# Side-chain changes in a minibinder against the Fletchervirus head completion nuclease

The target was the head completion nuclease from Fletchervirus.

Target sequence: MPEFKQGFYKPINPEKYIDDVTNIIYRSSWEYKFMLWCDNNAGVLKWASESIIIPYEFLGKKHRYFPDFYIEVKDKDNNIKKYLIEIKPQKDAIFKKPKIITEKNKKRVVEQALTVSKNQAKWEAAREFCRINNMEFMVLTENELFK

Starting binder sequence: DPEEVIRIKKEIIEELKQVLEQLKRRNNPNNQPVIEYLRWVIRELDKDLLRAIIKLREKKRRRR

All structures and binding outcomes here were computed predictions, not experimental measurements.

## L23Y, R26K and N31K

The first variant changed Leu23 and Arg26 in the binder's first helix and Asn31 in its second. The starting design had no reliable placement on the target, so their contacts were unknown. The variant ranked worse. It could not be placed either, leaving the result unexplained.

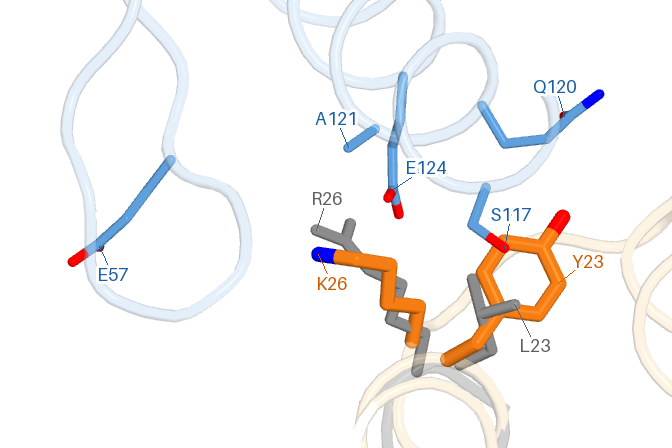
R26K and L23Y, with old side chains in gray, new ones in orange, and target Glu57, Ser117, Gln120, Ala121 and Glu124 in blue. Dashes in these pictures mark polar contacts in a single prediction; the text follows the consensus of the predictions, so the two can differ.

## R26Y and L38K

Again from the starting sequence, Arg26 became tyrosine and Leu38, in the second helix, became lysine. The calculation disfavored the pair. The binder's position stayed uncertain, offering no structural explanation.

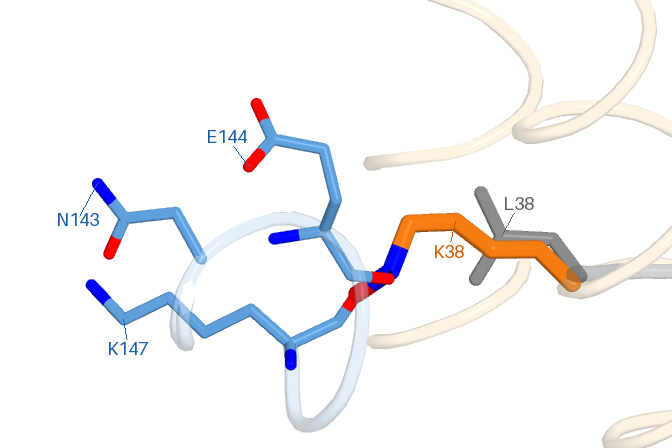
L38K, with target Asn143, Glu144 and Lys147.

## Q18R

Arginine replaced Gln18, a first-helix residue whose contacts were unknown. This change was predicted to improve binding, and the variant became the parent sequence. The binder now had a defined placement, yet Arg18 made no consistent target contact, so the benefit may have been indirect.

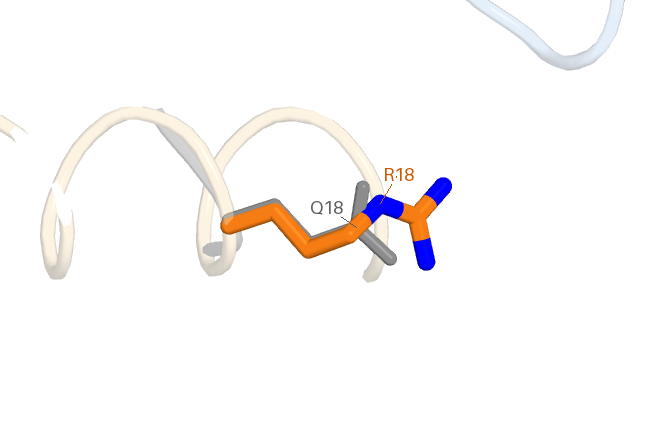
Q18R, with no target residue near enough to draw.

## I12E and L23E

Two first-helix residues became glutamate: Ile12, which had grazed target Leu59, Val110 and Leu114, and Leu23, which had rested against target Gln120. The variant ranked worse, and its placement became uncertain. Charge may have suited one or both sites poorly, but the effects could not be separated.

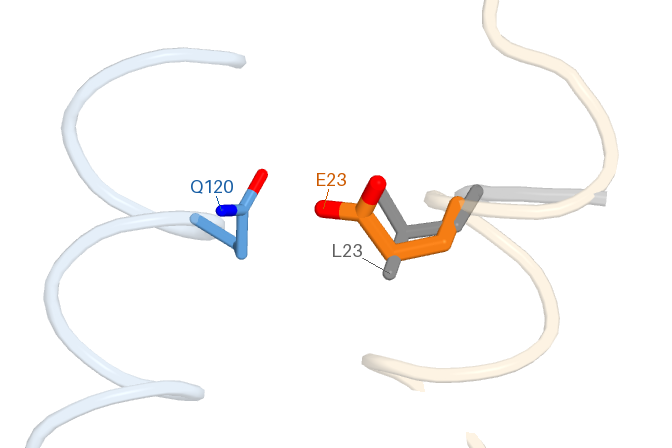
L23E, with target Gln120.

## L23P, Y37N and E44D

Leu23 had touched target Gln120. In the second helix, Tyr37 had lain against target Phe95, Lys97 and Ala113, hydrogen bonding to the Ala113 backbone, while Glu44 had met target Ile101. Changing all three was predicted to impair binding severely. No reliable arrangement remained. Proline could have distorted the first helix, and the shorter side chains at 37 and 44 could have lost their reach.

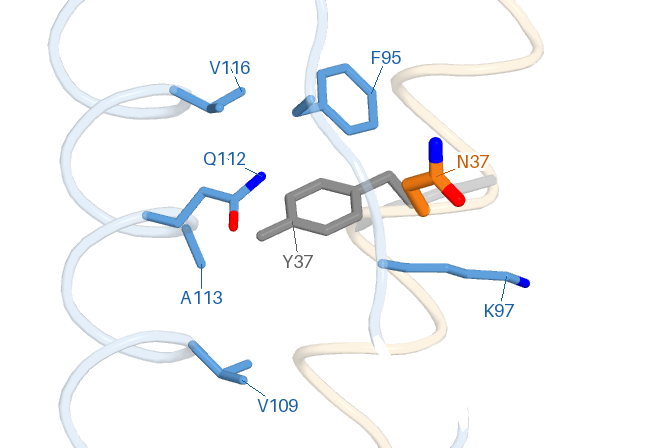
Y37N, with target Phe95, Lys97, Ala113 and Val116.

## L16K

Leu16, in the middle of the first helix, had packed against target Ala113. With lysine in its place, the design ranked far worse and lost its defined position. The likely cause was a charge forced into a nonpolar contact.

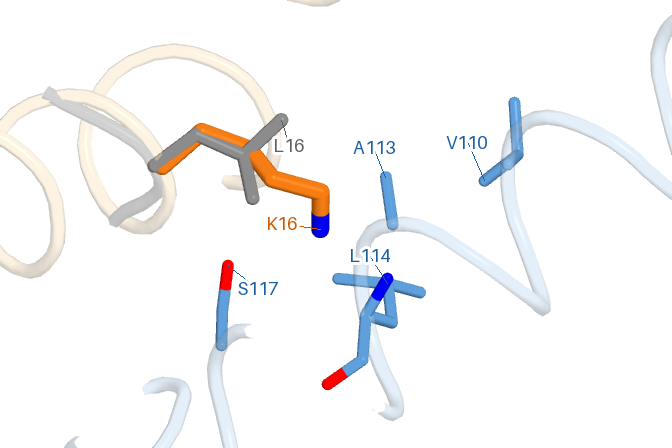
L16K, with target Val110, Ala113, Leu114 and Ser117.

## V19I and L23F

This variant enlarged two first-helix residues: Val19, which had touched target Ser117 and Gln120, and Leu23, also against Gln120. The calculation favored the pair, and both changes were kept.

Ile19 lay against target Phe58 and Leu59, while Phe23 covered target Ser117, Gln120 and Ala121. Binder Asn28 gained a hydrogen bond to target Glu124, and binder Asn31 and the Asn30 backbone bonded to Gln120. Binder Arg26 no longer sat near the like charge of target Arg127, although Tyr37 lost its bond to the target backbone. Together, the larger side chains probably seated this end of the binder better.

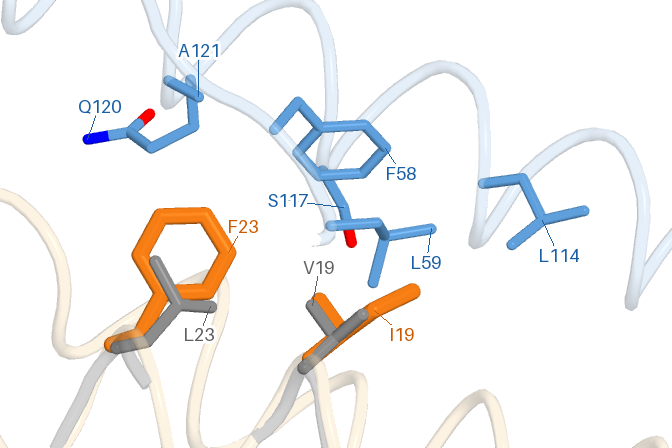
V19I and L23F, with target Phe58, Leu59, Ser117, Gln120 and Ala121.

## W40H

Histidine replaced Trp40 of the second helix, which had leaned on target loop residues Lys97, Pro98 and Ile101. The change was predicted to weaken binding. The binder sat differently and His40 had no consistent partner, suggesting that the larger ring had helped hold the loop in this parent sequence.

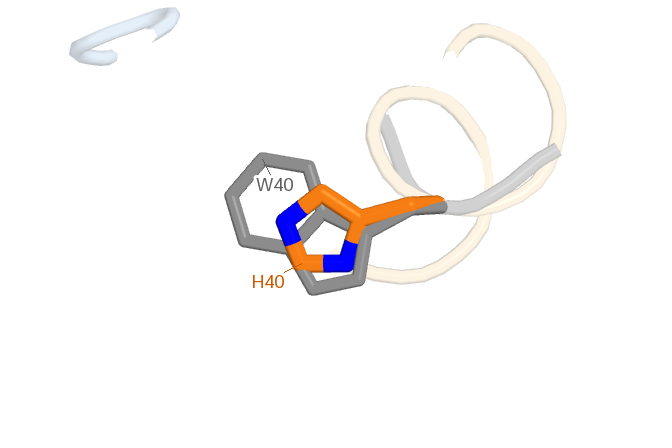
W40H, with no target residue within drawing distance.

## I12D, V34I and W40H

Binder Ile12 had touched target Val110, and Val34, in the second helix, had met target Phe95 and Gln120. Both were changed along with Trp40, still lying against the target loop. The combination ranked better and became the parent sequence.

Asp12 stayed against Val110, Ile34 added target Val116, and His40 touched target Lys97 and Pro98, hydrogen bonding to the Pro98 backbone. Binder Leu16 gained packing against target Ala113 and Leu114, while binder Asp48 lost its salt bridge to target Lys106. Since W40H alone had been disfavored, its companions apparently either supported the histidine or outweighed its cost.

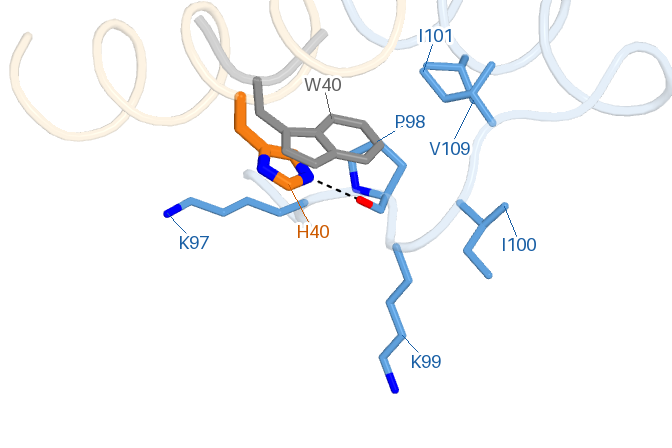
W40H, with target Lys97, Pro98 and Ile101.

## L16Y

Tyrosine took the place of Leu16, which had sat against target Ala113 and Leu114. The calculation strongly disfavored it, and the binder could no longer be placed reliably. Taken with L16K, this suggested a snug nonpolar site that accepted neither charge nor a bulky polar ring.

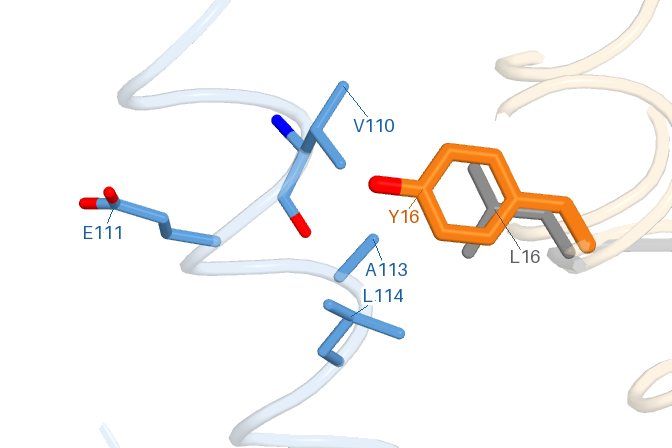
L16Y, with target Val110, Glu111, Ala113 and Leu114.

## K9S

Lys9, in the first helix, had formed a salt bridge with target Glu103 but also pressed against the positively charged target Lys106. Serine was predicted to strengthen binding and was carried forward. It only brushed Lys106, which regained its salt bridge with binder Asp48. Relief of repulsion probably outweighed the lost pairing with Glu103.

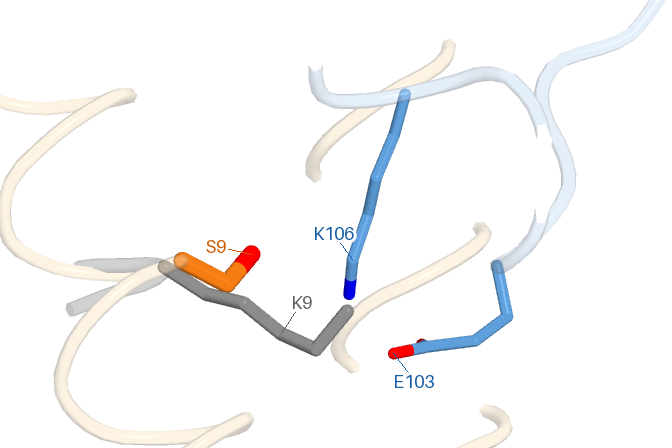
K9S, with target Glu103 and Lys106.

## L45N, D48W and R51I

In the second helix, Leu45 had packed against target Ile101 and Val110, Asp48 had paired with target Lys106, and Arg51 had hydrogen bonded to the Ile101 backbone. Replacing the three was predicted to be highly damaging. No dependable placement survived. Losing a hydrophobic contact and two polar links at once was a plausible cause, though no single change could be blamed.

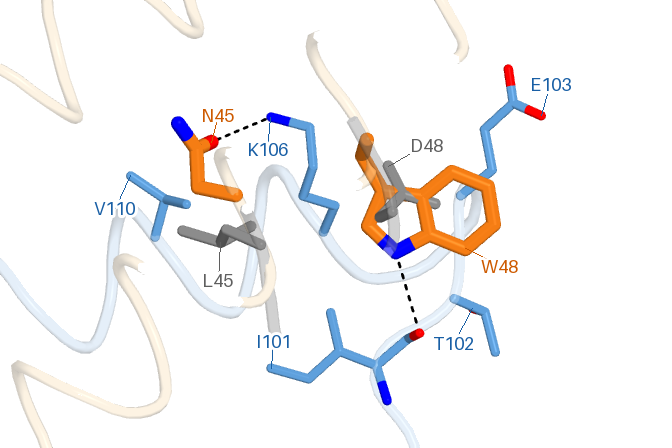
D48W and L45N, with target Ile101, Glu103, Lys106 and Val110.

## N30M

Asn30, at the start of the second helix, had hydrogen bonded through its backbone to target Gln120. The methionine variant ranked about the same and was not kept. Met30 reached target Arg127 while binder Arg26 lost packing against target Glu124, possibly an even trade.

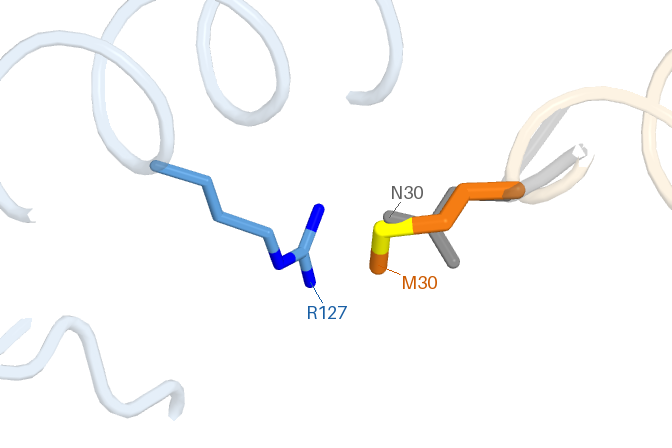
N30M, with target Arg127.

## Y37E

Glutamate replaced binder Tyr37, whose ring had spanned target Phe95, Lys96, Lys97, Ala113 and Val116. Predicted binding weakened sharply. Glu37 retained only Phe95 and Lys97, and binder Pro33 and Ile34 both lost contact with Phe95. The broad aromatic ring probably tied the target's loop and helix to the binder, consistent with the earlier variant containing Y37N.

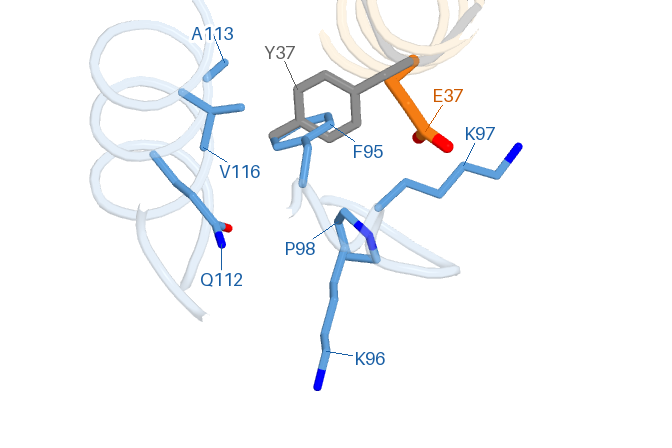
Y37E, with target Phe95, Lys96, Lys97, Ala113 and Val116.

## E15D and E44K

Glu15, in the first helix, had touched target Leu114, and Glu44 had touched target Ile101. The two changes were predicted to be tolerated without a gain, so the parent sequence stood. Asp15 merely grazed target Leu59, while Lys44 kept Ile101 and hydrogen bonded to the backbone of target Lys99. The new bond may have offset the lost packing.

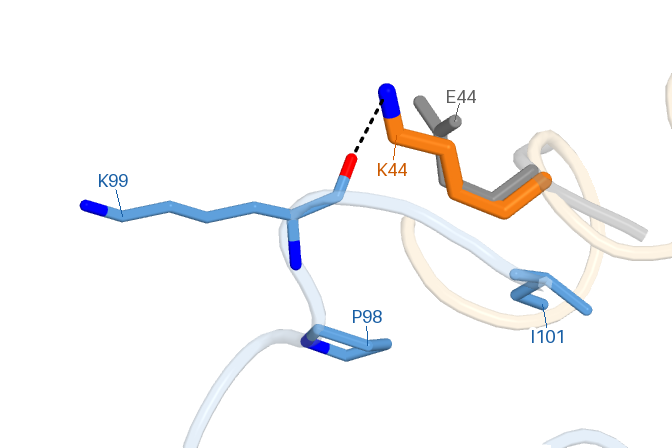
E44K, with target Pro98, Lys99 and Ile101.

## E44L and D48H

Two acidic residues of the second helix were changed: Glu44, against target Ile101, and Asp48, paired with target Lys106. The result was predicted to be advantageous and became the parent sequence.

Leu44 packed against target Pro98, Ile100 and Ile101. His48 lay along target Ile101, Thr102 and Glu103, hydrogen bonding to Glu103, and binder Ser9 gained a hydrogen bond to Lys106. Fuller coverage of this partly hydrophobic loop probably more than repaid the lost salt bridge.

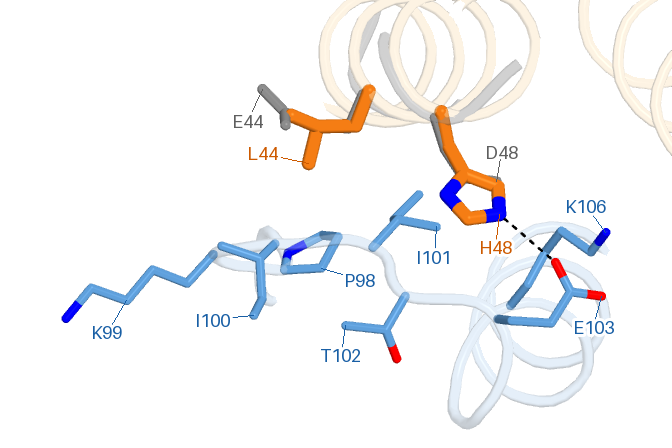
D48H and E44L, with target Pro98, Ile100, Ile101, Thr102 and Glu103.

## D12Y, I19H and L44I

Binder Asp12 had met target Val110, Ile19 had met target Phe58 and Leu59, and Leu44 had covered the target loop. Changing them left the ranking essentially level, and none was kept. Tyr12 added target Lys106, His19 added target Leu114, Lys118 and a hydrogen bond to Ser117, and Ile44 preserved the loop contacts. However, binder Leu16 lost target Ala113 and binder Leu45 lost Val110, which may have cancelled the gains.

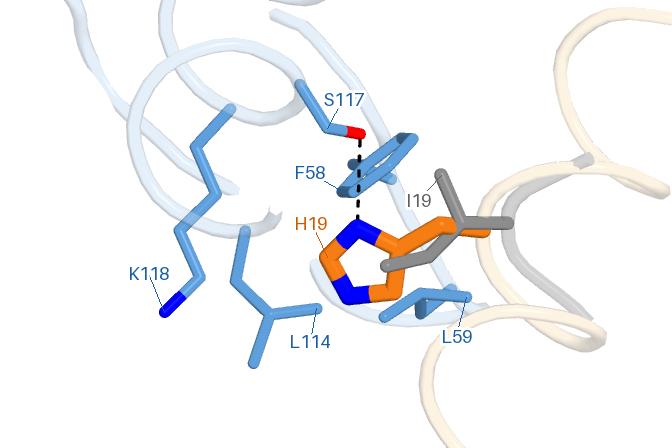
I19H, with target Phe58, Leu59, Leu114, Ser117 and Lys118.

## F23L and R26K

Binder Phe23 had covered target Ser117, Gln120 and Ala121, while Arg26 had hydrogen bonded to the backbone of target Glu57 and paired with target Glu124. The variant ranked worse. Leu23 made no lasting contact, and Lys26 kept the salt bridge but not the backbone bond. The loss of either the ring's packing or arginine's extra hydrogen bonding could have been responsible.

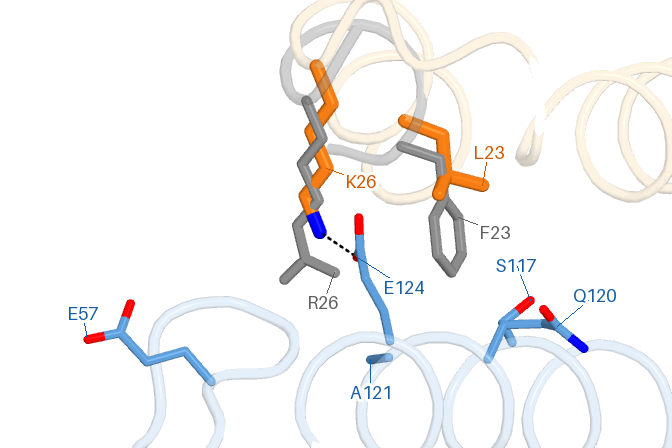
R26K and F23L, with target Glu57, Ser117, Gln120, Ala121 and Glu124.

## Q18R, V19I, L23F, I12D, V34I, W40H, K9S, E44L and D48H together

The best design was the E44L and D48H variant, which carried all the retained changes. It ranked far better than the start, and its interface was predicted with confidence.

Final binder sequence: DPEEVIRISKEDIEELKRILEQFKRRNNPNNQPIIEYLRHVIRLLDKHLLRAIIKLREKKRRRR

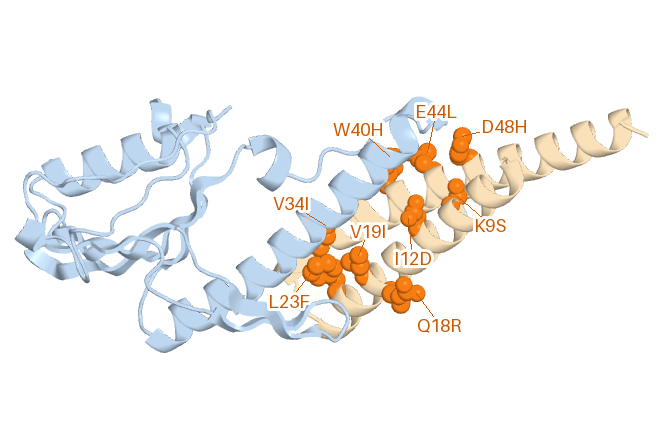
The whole final complex, with the target pale blue, the binder pale orange and side chains that differ from the start as orange spheres.

The predictions favored a binder that covered both the target loop from Phe95 to Thr102 and the helix following it. The clearest requirements, each tested by a single change, were a compact hydrophobic residue at binder position 16, against target Ala113 and Leu114, and a broad ring such as tyrosine at 37, between that loop and helix.

Evidence for other binder positions came mostly from combined changes. It favored Phe23 over target Ser117, Gln120 and Ala121, although a variant with tyrosine there had ranked below the start. It also favored aliphatic side chains at 19, 34, 44 and 45, histidine at 48 beside target Glu103, and Arg26 reaching target Glu57 and Glu124. Histidine at 40 was favored only with accompanying changes. Serine was preferred to lysine at 9, near target Lys106, and Arg18 helped without a direct contact. Positions 12, 15, 19, 30 and 44 accepted alternatives in some settings.

The changes to avoid, by these predictions, were lysine or tyrosine at 16, short polar or acidic residues at 37, and combinations that put proline or glutamate at 23 or replaced Leu45 along with its polar neighbours. Added contacts brought no predicted gain when the packing of binder Leu16 and Leu45 loosened alongside them.